The target was a rhodanese domain-containing protein, with this sequence: MSRIDRVLEAARRRYRRLAADQVPEAARRGAVLVDIRPQAQRAREGEVPGALVIERNVLEWRCDPTSDARLPQAVDDDVEWVILCSEGYTSSLAAASLLDLGLHRATDVVGGYRALAAGGVLAELGGAVGG

The starting binder was a nanobody, numbered sequentially along its chain: DVQLVESGGGLVQAGGSLRLSCAASGFTISNSVMYWGRQAPGKGREWVSGINTKLGDILYASSVKGRFTISRDNAKNTLYLQMNNLKPEDTALYYCAKGSKQKRAGNPLYAMDYWGQGTQVTVSS

Here is the predicted structure of the unmutated complex.
Amino acid sequence: MSRIDRVLEAARRRYRRLAADQVPEAARRGAVLVDIRPQAQRAREGEVPGALVIERNVLEWRCDPTSDARLPQAVDDDVEWVILCSEGYTSSLAAASLLDLGLHRATDVVGGYRALAAGGVLAELGGAVGG
Amino acid sequence: DVQLVESGGGLVQAGGSLRLSCAASGFTISNSVMYWGRQAPGKGREWVSGINTKLGDILYASSVKGRFTISRDNAKNTLYLQMNNLKPEDTALYYCAKGSKQKRAGNPLYAMDYWGQGTQVTVSS
């Protein structure tokens, strides 16, 4: 097992990940979906309806309710942040970094965008964010 | 002293429009996260819309999305809420607020450093 795999496993033990088919209900209950994929990946793979696009390198500042750079959605520590990447790897590290800030409802999606697309759930997502 | 003064409320028929204004003094809104909130009689406060005035990100509550538009005028240090296609359930005291950088775990109301007295919006059916 690689060192990064051990770090990834440790991160994933700190919270409960969402399956792709759970994401539409999370959105309905008010979770903030966040797509951290680079622009080139989104252009190649497709957009996630209803997700905010936040570059991975600024994610923590945008989600931290004590930051001047916070999104209006970052109202307190109880916001449910659902982090998406392409295949569900870097999103687990991102979720762990948000947990380190005290954002105790941060999570990510097993299999990322590709699982959402393969499961046919993208059509169920929509509304808040244009792609 | 920091002050937020709301205006533009009134009585309007369902389907109508109003534009609310929030004049700020004692601080510059262009470096703040600003919100519009509302409180219906006998109910708790709810947020309606928010804006990071420096970075431009905007948020709307699902109940008002597509009908309300938050904006600002930096020269006048004023926040606006354009409300279109008003419904009776939009009846409330509307207030603007400067968002707090302090965390408030477990509280459905987010912390606000300052808020105004509000302006009443009443939508008749």
């Amino acid at each position: 097992m690689s060192r990064i795999d051990r770090v990834l496993e440790a991160a994933r033990r700190r919270y409960r990940r969402l399956a792709a088919d759970q994401v539409p209900e999370a959105a309905r209950r008010g979770a903030v979906l966040v797509d951290i994929r680079p622009q080139a990946q989104r252009a190649r793979e497709g957009e996630v309806p209803g997700a905010l696009v936040i570059e991975r390198n600024v994610l923590e500042w945008r989600c931290d309710p004590t930051s001047d750079a916070r999104l209006p959605q970052a109202v307190d520590d109880d916001v449910e942040w659902v982090i998406l990447c392409s295949e569900g790897y870097t999103s687990s590290l991102a979720a762990a970094s948000l947990l380190d800030l005290g954002l105790h409802r941060a999570t990510d999606v097993v299999g990322g965008y590709r699982a959402l697309a393969a499961g046919g759930v993208l059509a169920e997502l929509g509304g808040a964010v244009g792609g | 002293d920091v002050q937020l003064v709301e205006s533009g409320g009134g009585l309007v028929q369902a389907g109508g429009s109003l534009r609310l204004s929030c004049a700020a003094s004692g601080f510059t809104i262009s470096n703040s996260v600003m919100y519009w909130g509302r409180q219906a009689p006998g109910k708790g406060r709810e947020w309606v819309s928010g804006i990071n005035t420096k970075l431009g990100d905007i948020l709307y509550a699902s109940s008002v999305k597509g009908r309300f538009t938050i904006s600002r005028d930096n020269a006048k240090n004023t926040l606006y809420l354009q409300m279109n296609n008003l419904k009776p359930e939009d009846t409330a005291l509307y207030y603007c607020a400067k968002g707090s950088k302090q965390k408030r775990a477990g509280n459905p109301l987010y912390a606000m450093d300052y808020w105004g007295q509000g302006t009443q919006v009443t939508v008749s059916s």

Nothing here was measured; every structure and every effect on binding is a computed prediction.

## Candidate 1: Ile58Thr

Ile58, in the binder's CDR2 loop, only grazed target Pro72 and Gln73. The binder with Ile58Thr was a stronger predicted hit than the starting design, and the substitution was kept. Thr58 formed a backbone hydrogen bond to Gln73, so the smaller side chain may have helped by letting the main chain settle against the target.

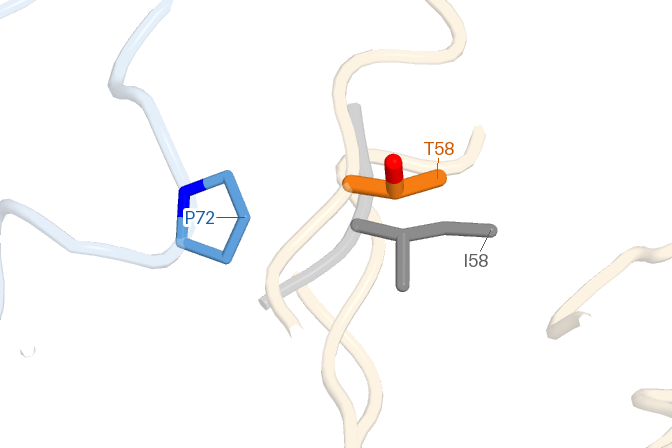
Ile58Thr beside target Pro72, with the old side chain gray, the new one orange and the target blue. The close-ups each come from a single predicted structure, whose polar contacts are dashed; the discussion ignores those that don't recur across predictions.

## Candidate 2: Asn52Gln

Asn52 in CDR2 hydrogen-bonded to the backbone of target Asp68 and Arg70. Versus the best design so far, Asn52Gln was predicted to bind better and was carried forward. Gln52 retained only the bond to Asp68. Its longer amide side chain may have reached that partner more comfortably, but the contacts alone did not explain the gain.

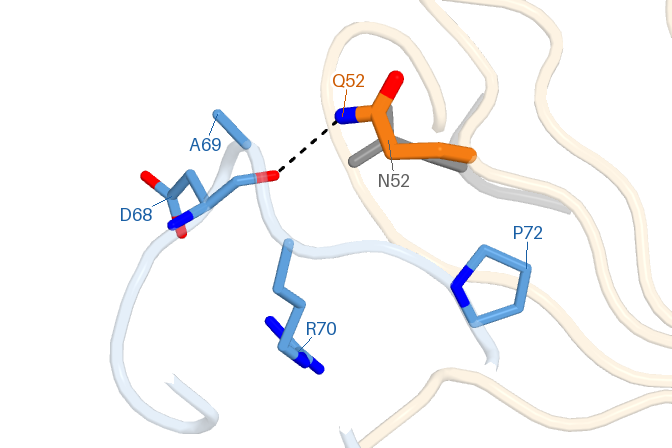
Asn52Gln with target Asp68, Ala69, Arg70 and Pro72.

## Candidate 3: Asp57Ser

Asp57 in CDR2 formed a salt bridge with target Arg62 and rested against Leu71. With Asp57Ser, predicted affinity fell sharply, and aspartate stayed. No reliable pose emerged; serine, short and uncharged, probably could replace neither interaction.

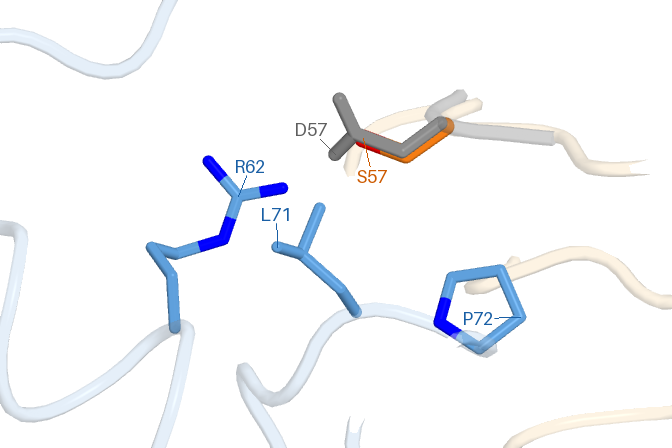
Asp57Ser laid onto the earlier pose, with target Arg62, Leu71 and Pro72.

## Candidate 4: Leu55Phe and Asp57Tyr

In CDR2, Leu55 lay against target Arg62 and Ala69, while Asp57 engaged Arg62 and Leu71. The computed verdict on Leu55Phe with Asp57Tyr was improved binding, and both were adopted. Phe55 kept leucine's partners, while Tyr57 gave up the salt bridge and packed against target Ile54, Arg62 and Leu71. Aromatic rings suit both arginine's flat charged group and aliphatic side chains, so broader packing plausibly outweighed the lost charge pair. Neither substitution was tested alone.

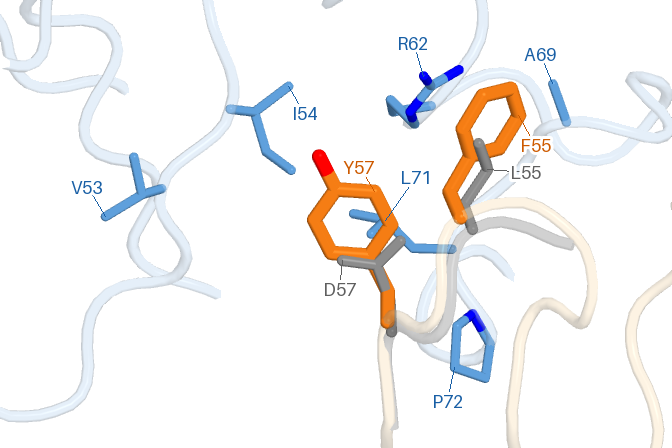
Leu55Phe and Asp57Tyr among target Ile54, Arg62, Ala69 and Leu71.

## Candidate 5: Ile51Phe

Ile51 in CDR2 made only glancing contact with target Pro72. With Ile51Phe in place, predicted binding fell steeply, and the candidate was set aside. The complex could not be modelled with confidence. This position usually faces into a nanobody's fold, where a bulky ring may have distorted the loop.

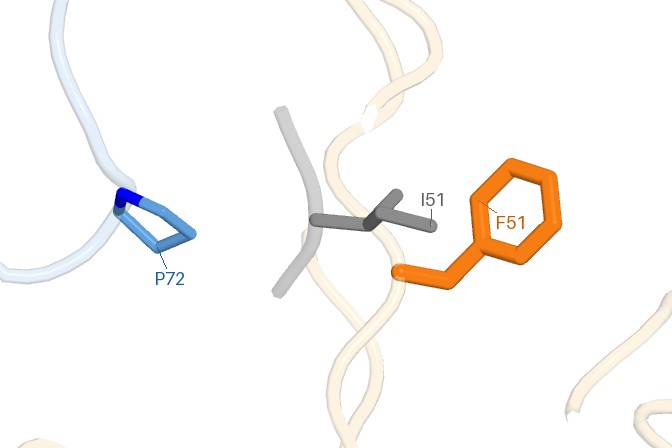
Ile51Phe near target Pro72.

## Candidate 6: Asn107Arg

Asn107, in the binder's CDR3 loop, brushed target Val75. The binder with Asn107Arg was a weaker predicted hit than the best design so far and was dropped. Arg107 found no consistent partner on the target, though losing so faint a contact hardly explained the decline.

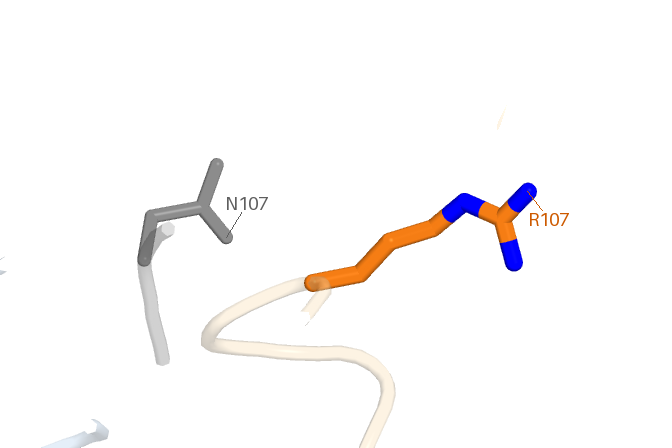
Asn107Arg with the earlier binder laid onto the new pose and no target residue near enough to draw.

## Candidate 7: Leu59Phe

Leu59 in CDR2 sat against target Pro72 and Gln73. Versus the best design so far, Leu59Phe was predicted to bind worse, so leucine remained. Phe59 touched the same residues, but binder Thr58 lost its backbone hydrogen bond to Gln73. The larger ring may have nudged the neighbouring main chain out of position.

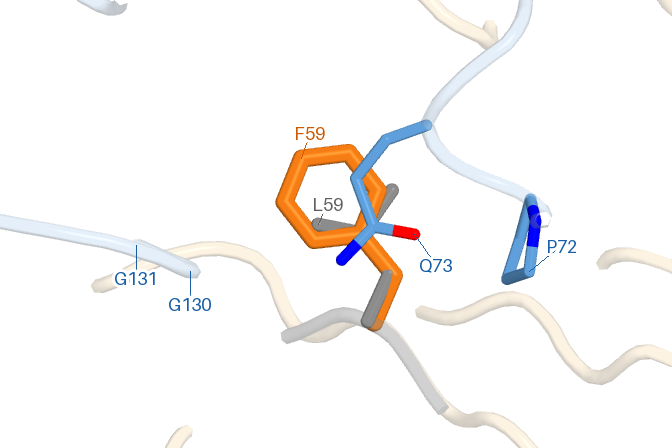
Leu59Phe with target Pro72, Gln73, Gly130 and Gly131.

## Candidate 8: Val33Pro

Val33, in the binder's CDR1 loop, nestled against target Arg70 and Pro72. With Val33Pro, computed affinity fell greatly, and valine was retained. No dependable arrangement of the two proteins was found. Proline is close to valine in size, but it constrains the backbone and lacks an amide hydrogen, which may have reshaped the loop.

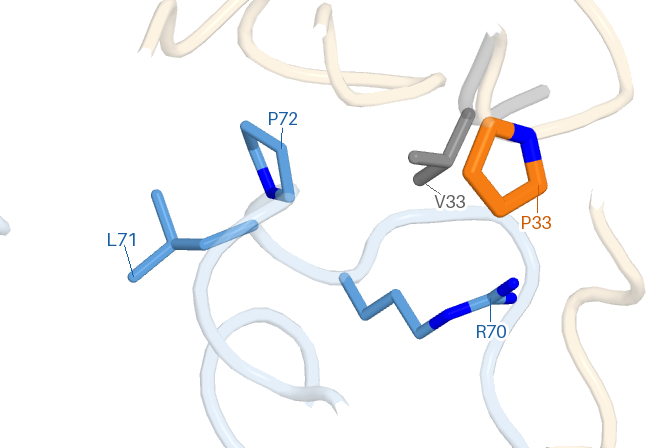
Val33Pro laid onto the earlier pose, with target Arg70, Leu71 and Pro72.

## Candidate 9: Lys101Gly

Lys101 in CDR3 lay along target Thr66 and formed a salt bridge with Asp68. The predicted verdict on Lys101Gly was reduced binding, and lysine stayed. Gly101 merely skimmed target Pro65 and Arg70, and binder Ser100 lost its backbone hydrogen bond to Arg70. Removing the side chain probably both cost a useful charge pair and loosened the adjacent backbone.

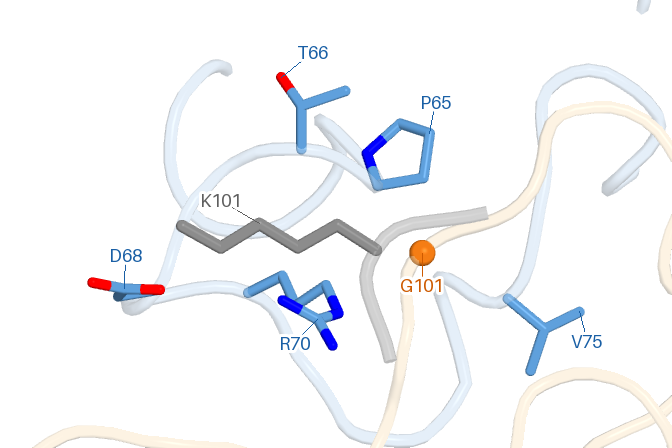
Lys101Gly with target Pro65, Thr66, Asp68 and Arg70.

## Candidate 10: Val33Ile

Val33Ile added one carbon to the binder side chain that met target Arg70 and Pro72. With it in place, modelled binding fell sharply, and it was not kept. Ile33 reached both partners, but binder Tyr35 no longer packed against Pro72. This suggested a tight site, where a little extra bulk could displace a neighbour.

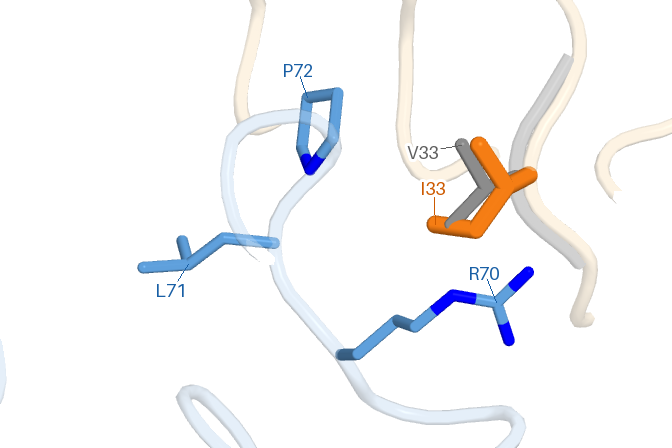
Val33Ile beside target Arg70, Leu71 and Pro72.

## Candidate 11: Leu59Ala

Leu59Ala trimmed the binder side chain resting on target Pro72 and Gln73. This candidate was a weaker predicted hit than the best design so far and was discarded. Ala59 still touched both residues, but a lone methyl group presumably covered less of their surface. Leucine thus appeared to fit better than either a smaller or a larger residue.

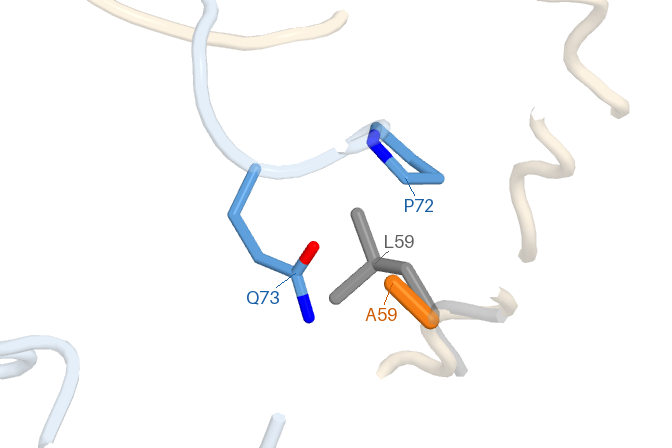
Leu59Ala with target Pro72 and Gln73.

## Candidate 12: Tyr35Phe and Leu59Gln

Tyr35 in CDR1 pressed against target Pro72 and hydrogen-bonded to its backbone, while binder Leu59 covered Pro72 and Gln73. Versus the best design so far, Tyr35Phe with Leu59Gln was predicted to bind far worse, and neither was kept. Lacking the hydroxyl, Phe35 lost the hydrogen bond and scarcely reached Pro72; Gln59 contacted only Gln73.

In CDR3, Lys101 and Lys103 gained packing against target Asp68 and Thr66, respectively, but Ala105 lost its bond to target Asp76 and Ala111 its contact with Val75. A loosened hold on Pro72 was a likely cause, to which either substitution could have contributed.

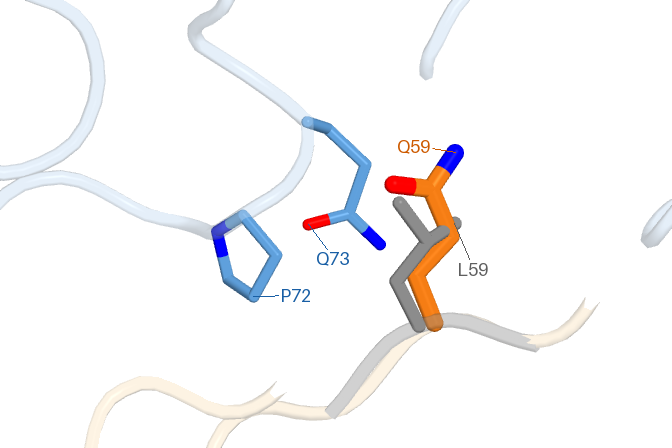
Leu59Gln with target Pro72 and Gln73.

## Candidate 13: Val33Tyr

Val33Tyr placed an aromatic ring where the binder's valine met target Arg70 and Pro72. Predicted affinity fell steeply, and valine stayed. The candidate had no trustworthy pose, but crowding would be consistent with the result for isoleucine.

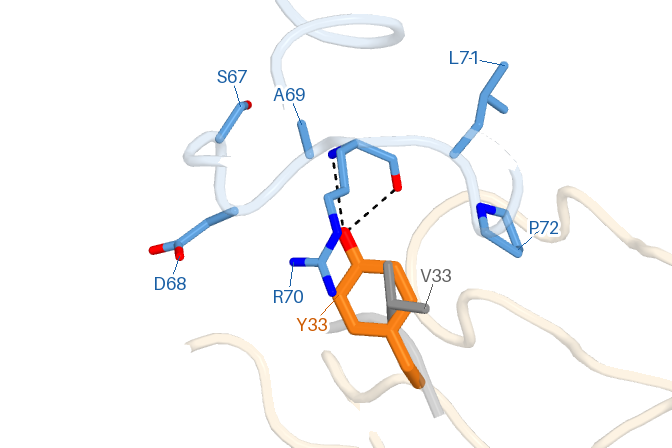
Val33Tyr beside the target stretch from Ser67 to Pro72.

## Candidate 14: Gln52Ile and Tyr57Ile

Binder Gln52 bonded to the backbone of target Asp68 and touched Ala69, while Tyr57 lay against target Ile54, Arg62 and Leu71. The computed verdict on Gln52Ile with Tyr57Ile was greatly reduced binding, and both were dropped. The binder could not be placed reliably. Isoleucine offers neither a side-chain amide nor a broad ring, and either loss may have mattered.

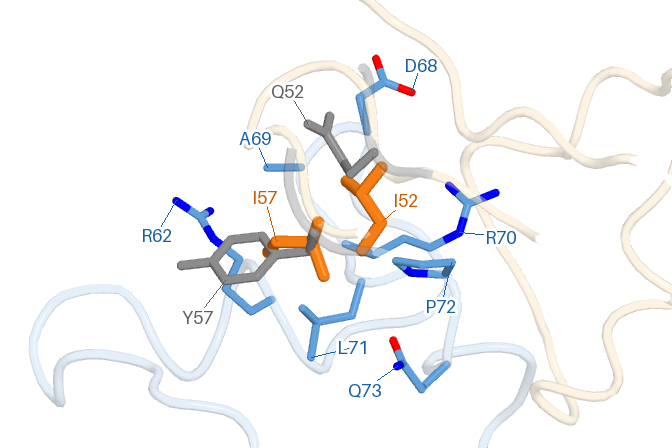
Gln52Ile and Tyr57Ile laid onto the earlier pose, with target Arg62, Asp68, Ala69 and Leu71.

## Candidate 15: Tyr57Met and Pro108Ile

Binder Tyr57 spanned target Ile54, Arg62 and Leu71, and Pro108 in CDR3 leaned on target Val75. With Tyr57Met and Pro108Ile in place, predicted binding fell greatly, and neither was adopted. The bound geometry was uncertain. Exchanging rigid rings for more flexible residues may have weakened either patch, but the effects could not be separated.

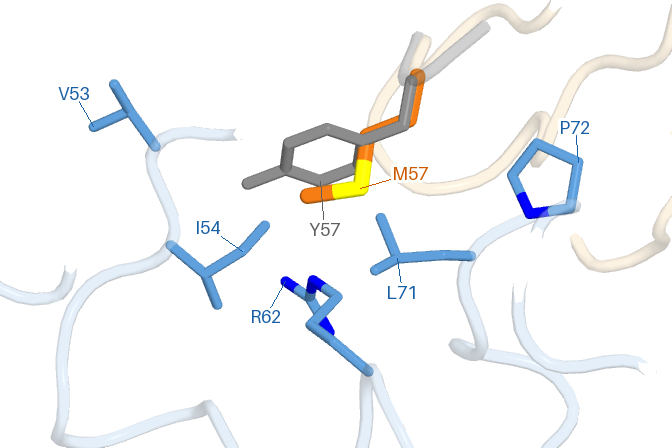
Tyr57Met laid onto the earlier pose, with target Ile54, Arg62 and Leu71.

## Candidate 16: Leu59Ile and Arg104Ala

Binder Leu59 contacted target Pro72 and Gln73, whereas Arg104 in CDR3 only brushed target Asp76 and Asp78. The binder with Leu59Ile and Arg104Ala was a far weaker predicted hit than the best design so far and was set aside. Ile59 kept both partners, and Ala104 had no lasting contact.

Binder Lys101 gained packing against target Asp68, and Lys103 exchanged its main-chain hydrogen bond with target Asp77 for packing and a salt bridge. Binder Ala105 lost its bond to Asp76, and Ala111 its contact with Val75. CDR3 seemed to have shifted unfavourably, although neither substitution could be singled out.

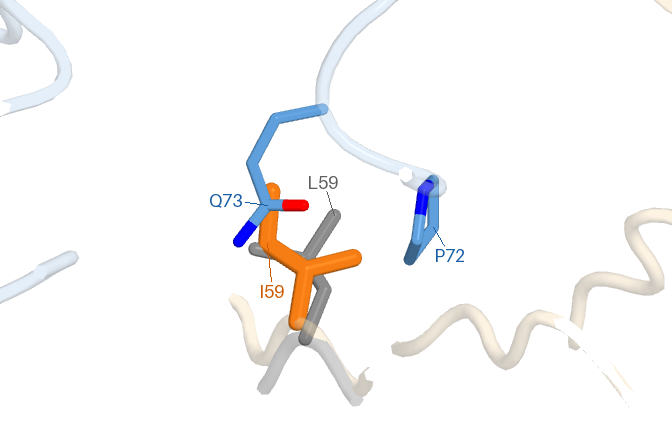
Leu59Ile with target Pro72 and Gln73.

## The resulting design

Candidate 4, carrying Asn52Gln, Leu55Phe, Asp57Tyr and Ile58Thr, was the best overall. It was predicted to bind far better than the start, through a confidently modelled interface.

Its sequence was: DVQLVESGGGLVQAGGSLRLSCAASGFTISNSVMYWGRQAPGKGREWVSGIQTKFGYTLYASSVKGRFTISRDNAKNTLYLQMNNLKPEDTALYYCAKGSKQKRAGNPLYAMDYWGQGTQVTVSS

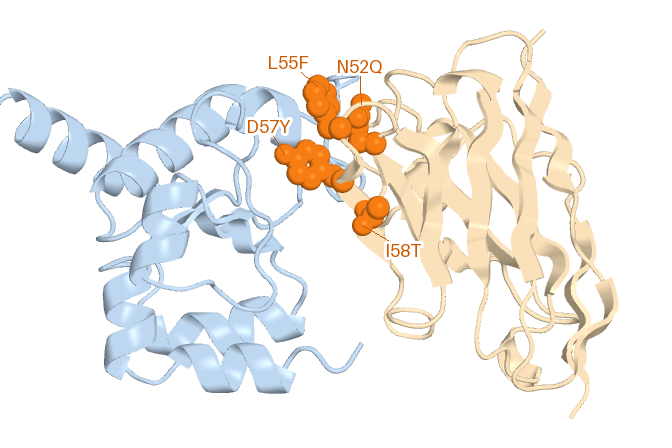
The final complex, with the target pale blue, the binder pale orange and the side chains that differ from the start as orange spheres.

The predictions favoured a binder fitted closely around the target loop bearing Arg70, Pro72 and Gln73: a compact valine at binder position 33, a hydrogen-bonding tyrosine at 35, threonine at 58 and a medium-sized leucine at 59. They also favoured glutamine at 52 for the backbone of target Asp68, lysine at 101 for its charge, and aromatic residues at 55 and 57, taken together, around target Arg62. CDR3 completed the modelled interface with backbone hydrogen bonds from Ser100, Lys103, Ala105 and Gly106, and with Ala105, Pro108 and Ala111 gathered on target Val75.

The predictions argued against proline or added bulk at binder position 33, phenylalanine at 51, serine at 57, resizing Leu59, glycine at 101 and arginine at 107. They also cautioned against substitutions that preserved their own contacts at a neighbour's expense.